# Exploring a nanobody's interface with a GIY-YIG nuclease family protein

The target, a GIY-YIG nuclease family protein from Candidatus Coatesbacteria: MLSKTLFNMTPPIINYYTDPDEFTDALKGKRGFYILLVEVSKNAEIRYMKGEMSVNSGFYIYIGSAMATLSGRVSRYIRGPENIHWHIDRLLLYSKVNKIVAVPSDRRLECRVAQFIGGILGWSSGVAGFGSTDCGCPSHLFFISNKGLIEKLLKEEIWRGIDYFPEEIFCLSY

The starting nanobody: QVQLVESGGGLVQVGGSLRLSCVVSGSTFSLQNVGWYRQAPGKRREMVADIYASGFTDYAGSVKGRFTISRDNAKKTSYLQMNNVKPEDTGVYYCRLGIFPSYWGQGTQVTVSS

This is the structural model for those sequences.
């Protein structure tokens, strides 16, 4: 029943990488959104627009957009921030990126993903206003207790929640 | 003045069962996530289970299939049902409410004996 499977709800093939160059090469010519697993090693104070906030140590999920190129955007997280442009750049001064998940899409899905994550985890898990000053989302940065939660979401929940089923996604783990 | 009180800890035989409770006051409990953590002597506090305001649950690999987290929003209470306990489950169990900020209880001791 091949035509019935064209309405498929199957999770994507996950391509796993440990080599940043192979990961970046696989993303060449692609655009979409990405998810970072960020580890904050110590409680930190982050200057945030016209204020500051405390960020507890632990693991976080950050959702970002790369509608120009995925490879260009994710490469700055692989090498570390050299220039401070976004909220995430400021956070990375106090943290490490443990995992990058890149999702090809011609649709702008980053806010839909953030809305789904906020619905699952609750907006109280989100760092208010982080990464979302130009959109209506309360936050694009969410605390998680279990770093394995990102893998569970990718395999089970997220695709139906955002009504988008890519054929494949790309995951870099350090 | 958010307060969390854990109870239900004690001595339990290997393979046995125990139910922990975390009663919360001073918050809008139904809107907040609840986590259970444990700490053995000389070790870091580790995540055991989460239940999100949505009802979504998540577990550490070491307890998946043996422990069940739940919540009763009317009673502002979370439960951790511990089944088929093992010696490595020994420790002080803490509940956590919320993230920004987080509130913690004082903990309840669980000791698994053979």

The site spans the target's helical residues I120, L121, S125, L149 and K152, strand residues Y60 and F143, and loop residues including S145 and N146. Numbering is sequential along each chain, not an antibody scheme. All structures and binding effects here are computed, not measured. Each variant is built from the best design so far and compared with it.

## 1. What does D50Q do in CDR2?

It is predicted to weaken binding. The binder's D50 hydrogen-bonds to target S145, and with the longer, uncharged glutamine the nanobody has no reliable placement. A short carboxylate may suit that hydroxyl better.

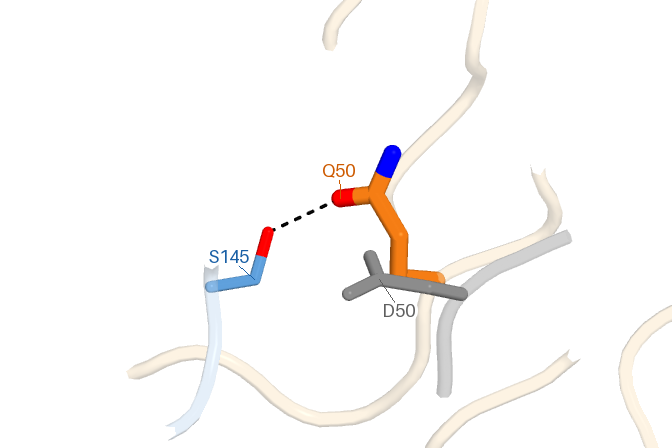
D50Q beside target S145, with the old side chain gray, the new one orange and the target blue. The close-ups each come from a single predicted structure, whose polar contacts are dashed; some don't hold up in repeat predictions, and the text doesn't count them.

## 2. How does the conservative mutation D58E fare?

The variant ranks lower. In CDR2, D58 hydrogen-bonds to target N146 and rests against L149. Glutamate keeps the charge, but the modelled complex becomes uncertain, suggesting that reach matters too.

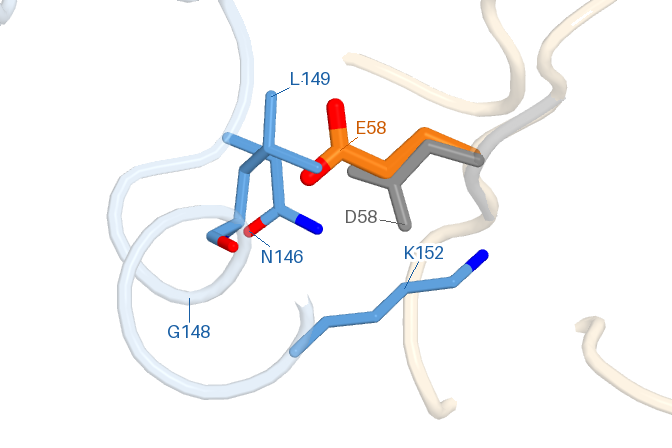
D58E with target N146, L149 and K152.

## 3. What if L31P, Y52R and R96Q change all three CDRs?

Predicted binding is reduced. Beforehand, L31 grazes target S124, Y52 lies against target L121, and R96 hydrogen-bonds to target S145. No dependable arrangement emerges afterward. Putting a charge beside leucine could be costly, but the mutations cannot be judged separately.

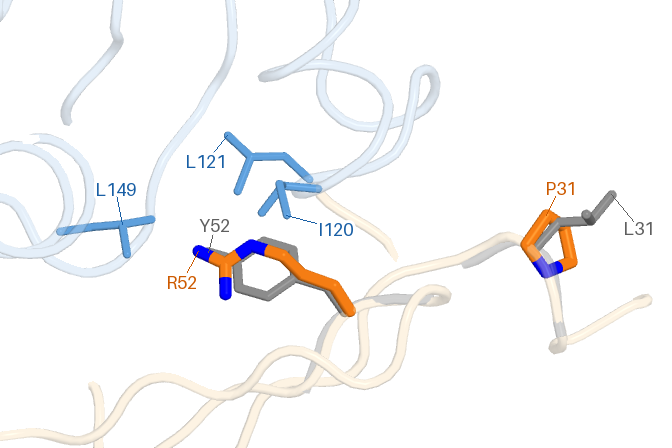
Y52R and L31P with target I120, L121 and L149.

## 4. What follows from F56P, I99P and S102V?

The combination is predicted to be deleterious. CDR2's F56 covers target I120, L149, K152 and E157. In CDR3, I99 meets target S125 and F143 and hydrogen-bonds through its backbone to target N56, which the binder's S102 brushes. The variant's contacts are unresolved; the prolines may distort both loops.

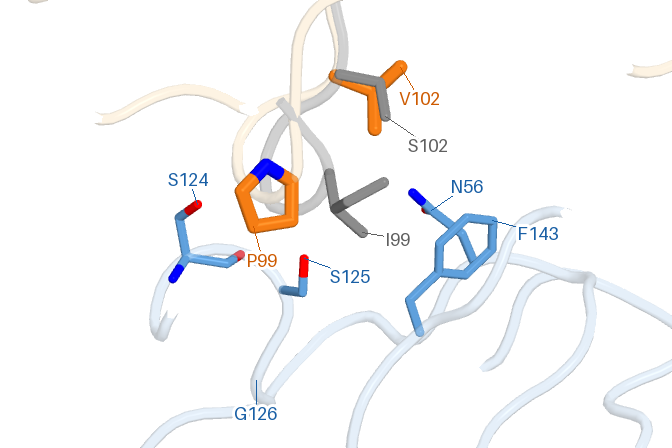
I99P and S102V with target N56, S125 and F143.

## 5. How does N33H affect CDR1?

The predicted effect is negative. The binder's N33 hydrogen-bonds to target S125 and the backbone of L121. Histidine leaves the docking uncertain, perhaps because its ring is too bulky here.

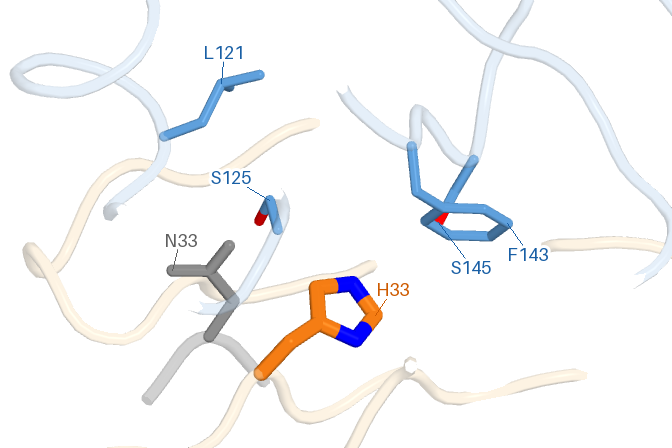
N33H among target L121, S125, F143 and S145.

## 6. What about L31Y, in the same loop?

It ranks higher and is carried forward. Tyrosine, like leucine, only skims target S124, so its own contacts do not explain the gain. The binder's F100 newly touches target N56, so the effect may be indirect.

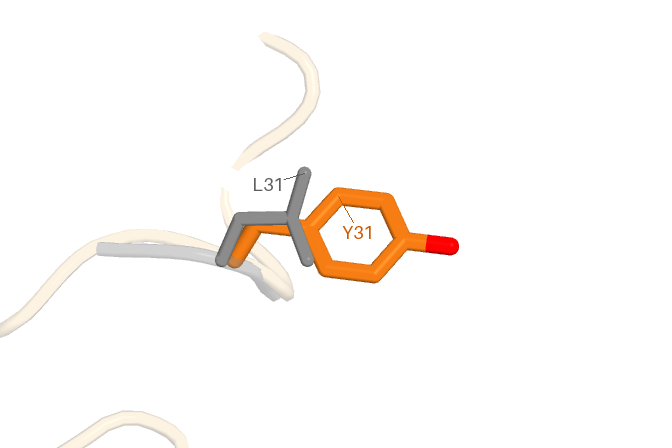
L31Y, with no target residue close enough to draw.

## 7. What does R96P do in CDR3?

Predicted binding is sharply reduced. R96 donates a hydrogen bond to target S145, whereas the proline variant cannot be placed with confidence. Proline has no such donor and may also bend the base of the loop.

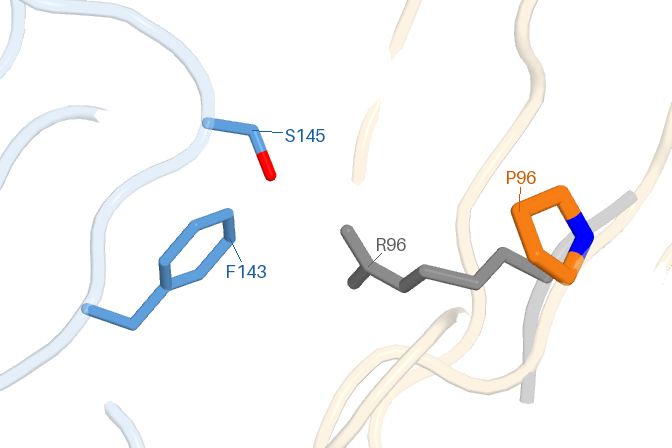
R96P with target F143 and S145.

## 8. How do N33L, S54A and I99V fare together?

They rank far lower. Leucine and alanine lack the polar groups with which N33 bonds to target L121 and S125, and CDR2's S54 to the target's I120 backbone. Valine shortens the side chain facing target S125 and F143. Lost hydrogen bonds are a plausible cause, though no trustworthy structure confirms it.

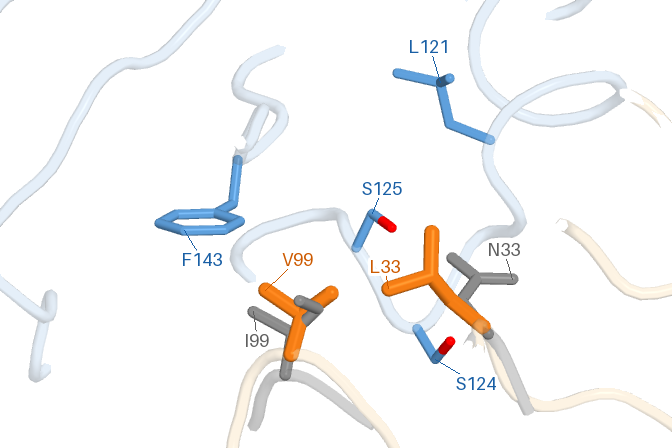
I99V and N33L with target L121, S125 and F143.

## 9. What comes of N33W, Y52W and F100L?

The predicted effect is strongly negative. CDR3's F100 sits against target N56, Y60, S125, G126, V127 and F143, a broad patch that leucine may underfill. Both tryptophans could also crowd target L121. With the new geometry uncertain, these explanations remain open.

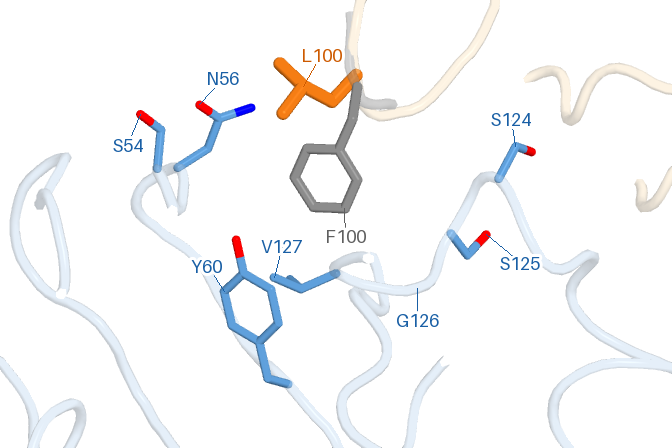
F100L with target N56, Y60, S125, G126 and V127.

## 10. What happens with Y31L, F56L and I99V?

Predicted binding is improved, and all three are kept, returning position 31 to leucine. L56 retains only target K152 from the phenylalanine's partners. V99 preserves packing against target S125 and F143 and adds a backbone hydrogen bond to S124.

Elsewhere, the binder's Q32 bonds to target S124, Y52 reaches target L149, and S54 pairs backbones with target I120. Some contacts disappear, including N33's bond to target L121 and D58's salt bridge to target K152. Smaller hydrophobic residues may let the loops settle differently, but no single mutation earns the credit.

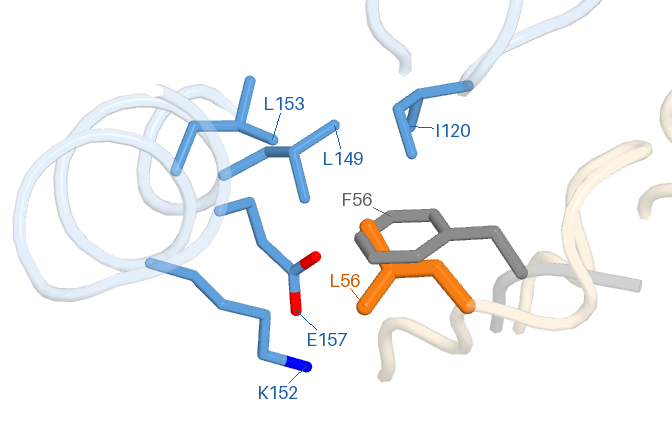
F56L with target I120, L149, K152 and E157.

## 11. Does R96N make a difference?

Yes, it is predicted to weaken binding. By now R96 only brushes target F143 and S145. Asparagine makes no lasting contact and the nanobody sits differently, so arginine may help orient it in ways these light contacts do not reveal.

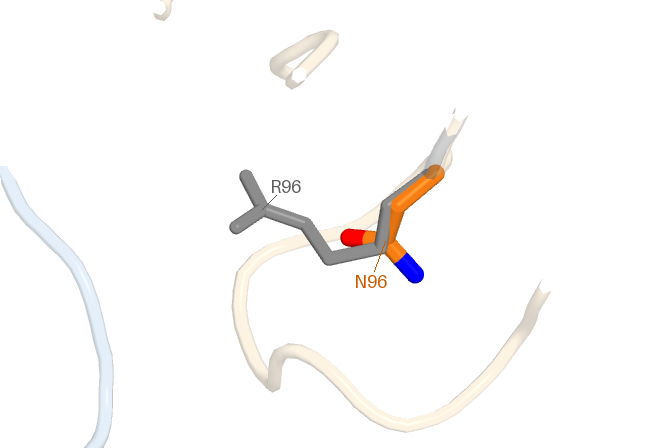
R96N, with no target residue near enough to show.

## 12. Where do S54G, L56F and V99F lead?

The variant ranks much lower, and its placement is unclear. Glycine removes the hydroxyl that bonds to the target's I120 backbone, while F99 may overfill valine's space beside target S125 and F143. F56, replacing the leucine against target K152, is accommodated in earlier designs and seems a less likely cause.

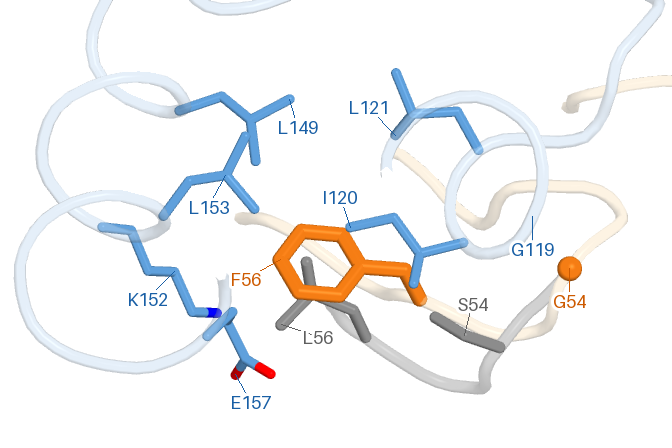
L56F and S54G with target I120, L149, K152 and E157.

## 13. What is the effect of A53H, D58F and F100Y?

Together they are predicted to be strongly deleterious. CDR2's A53 lightly touches target G119 through G122, D58 bonds to target N146, and F100 fills the patch by target Y60. No convincing complex results. Losing the carboxylate or burying tyrosine's hydroxyl could each contribute.

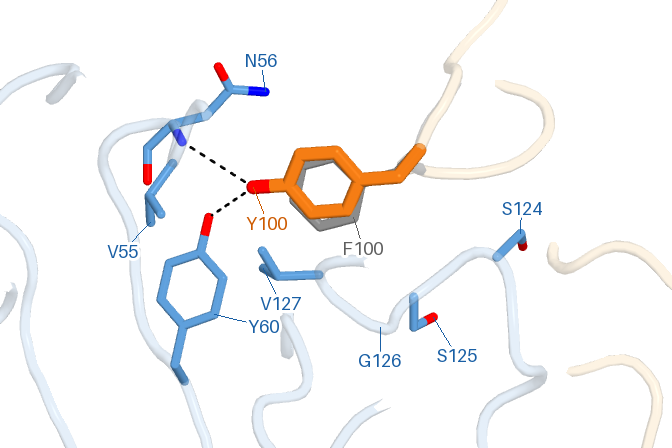
F100Y with target Y60 and S124 through V127.

## 14. What do L31W, N33S and A53I bring?

They are predicted to strengthen binding and are carried forward. I53 packs against target G119 and G122 and forms a backbone hydrogen bond with I120. W31 has no stable contact, S33 gives up asparagine's bond to target S125, and Q32 loses its bond to target S124. Isoleucine covering the surface left open by the glycines is a plausible explanation, though it is not tested alone.

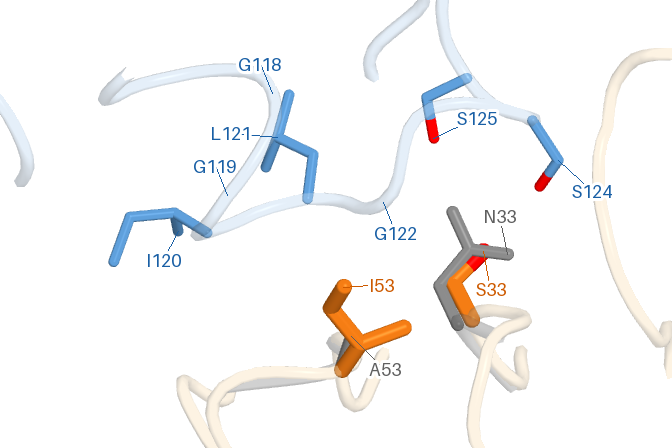
A53I and N33S with target G119, I120, G122 and S125.

## 15. How does the design respond to S33L, Y52L and F100R?

Predicted binding is greatly reduced, and the nanobody shifts. L33 bonds through its backbone to target Q115, and L52 trades target L121 and L149 for C111. R100 leaves the phenylalanine's patch for target F116, G119 and I120. Losing both aromatic rings may unseat the original interface.

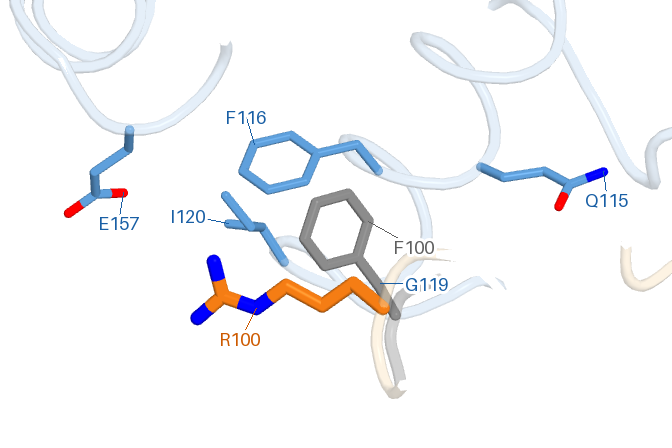
F100R with target Q115, F116, G119 and I120.

## 16. What does V99T do on its own?

It ranks far lower. V99 nestles against target S125 and F143; with threonine, no clear binding mode emerges. The two are similar in shape, so replacing a methyl with a hydroxyl probably spoils a nonpolar contact.

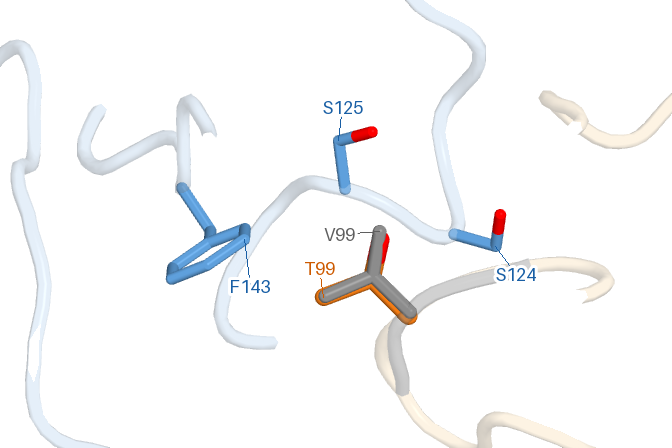
V99T with target S124, S125 and F143.

## Which design ranks highest overall?

Variant 14 does, ranking far above the start and differing from it by L31W, N33S, A53I, F56L and I99V. Its interface is predicted with confidence.

Its sequence: QVQLVESGGGLVQVGGSLRLSCVVSGSTFSWQSVGWYRQAPGKRREMVADIYISGLTDYAGSVKGRFTISRDNAKKTSYLQMNNVKPEDTGVYYCRLGVFPSYWGQGTQVTVSS

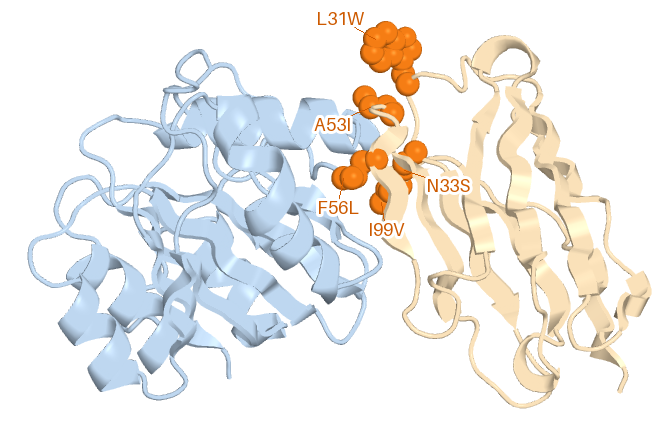
The final complex, with the target pale blue, the binder pale orange and side chains that differ from the start as orange spheres.

## What does this target want from a binder?

The predictions favor nonpolar packing from two loops. In CDR3, phenylalanine at 100 covers target Y60, S124 through V127 and F143, beside a compact aliphatic residue at 99. In CDR2, Y52 lies against target L121 and L149, I53 against target G119 and G122, and L56 against target I120 and K152.

They also favor keeping short polar partners: S54 for the target's I120 backbone, D50 for target S145, and D58 for target N146. The binder's framework residues Y37 and M47 support that same target loop. Position 33 fares best when small and polar, and 96 as arginine, while peripheral position 31 accepts large rings.

The predictions argue against lengthening either aspartate, making 99 polar, enlarging 33 or replacing R96. Prolines elsewhere in the loops and replacements for Y52, S54 or F100 also look unfavorable, though that evidence comes only from combined mutations.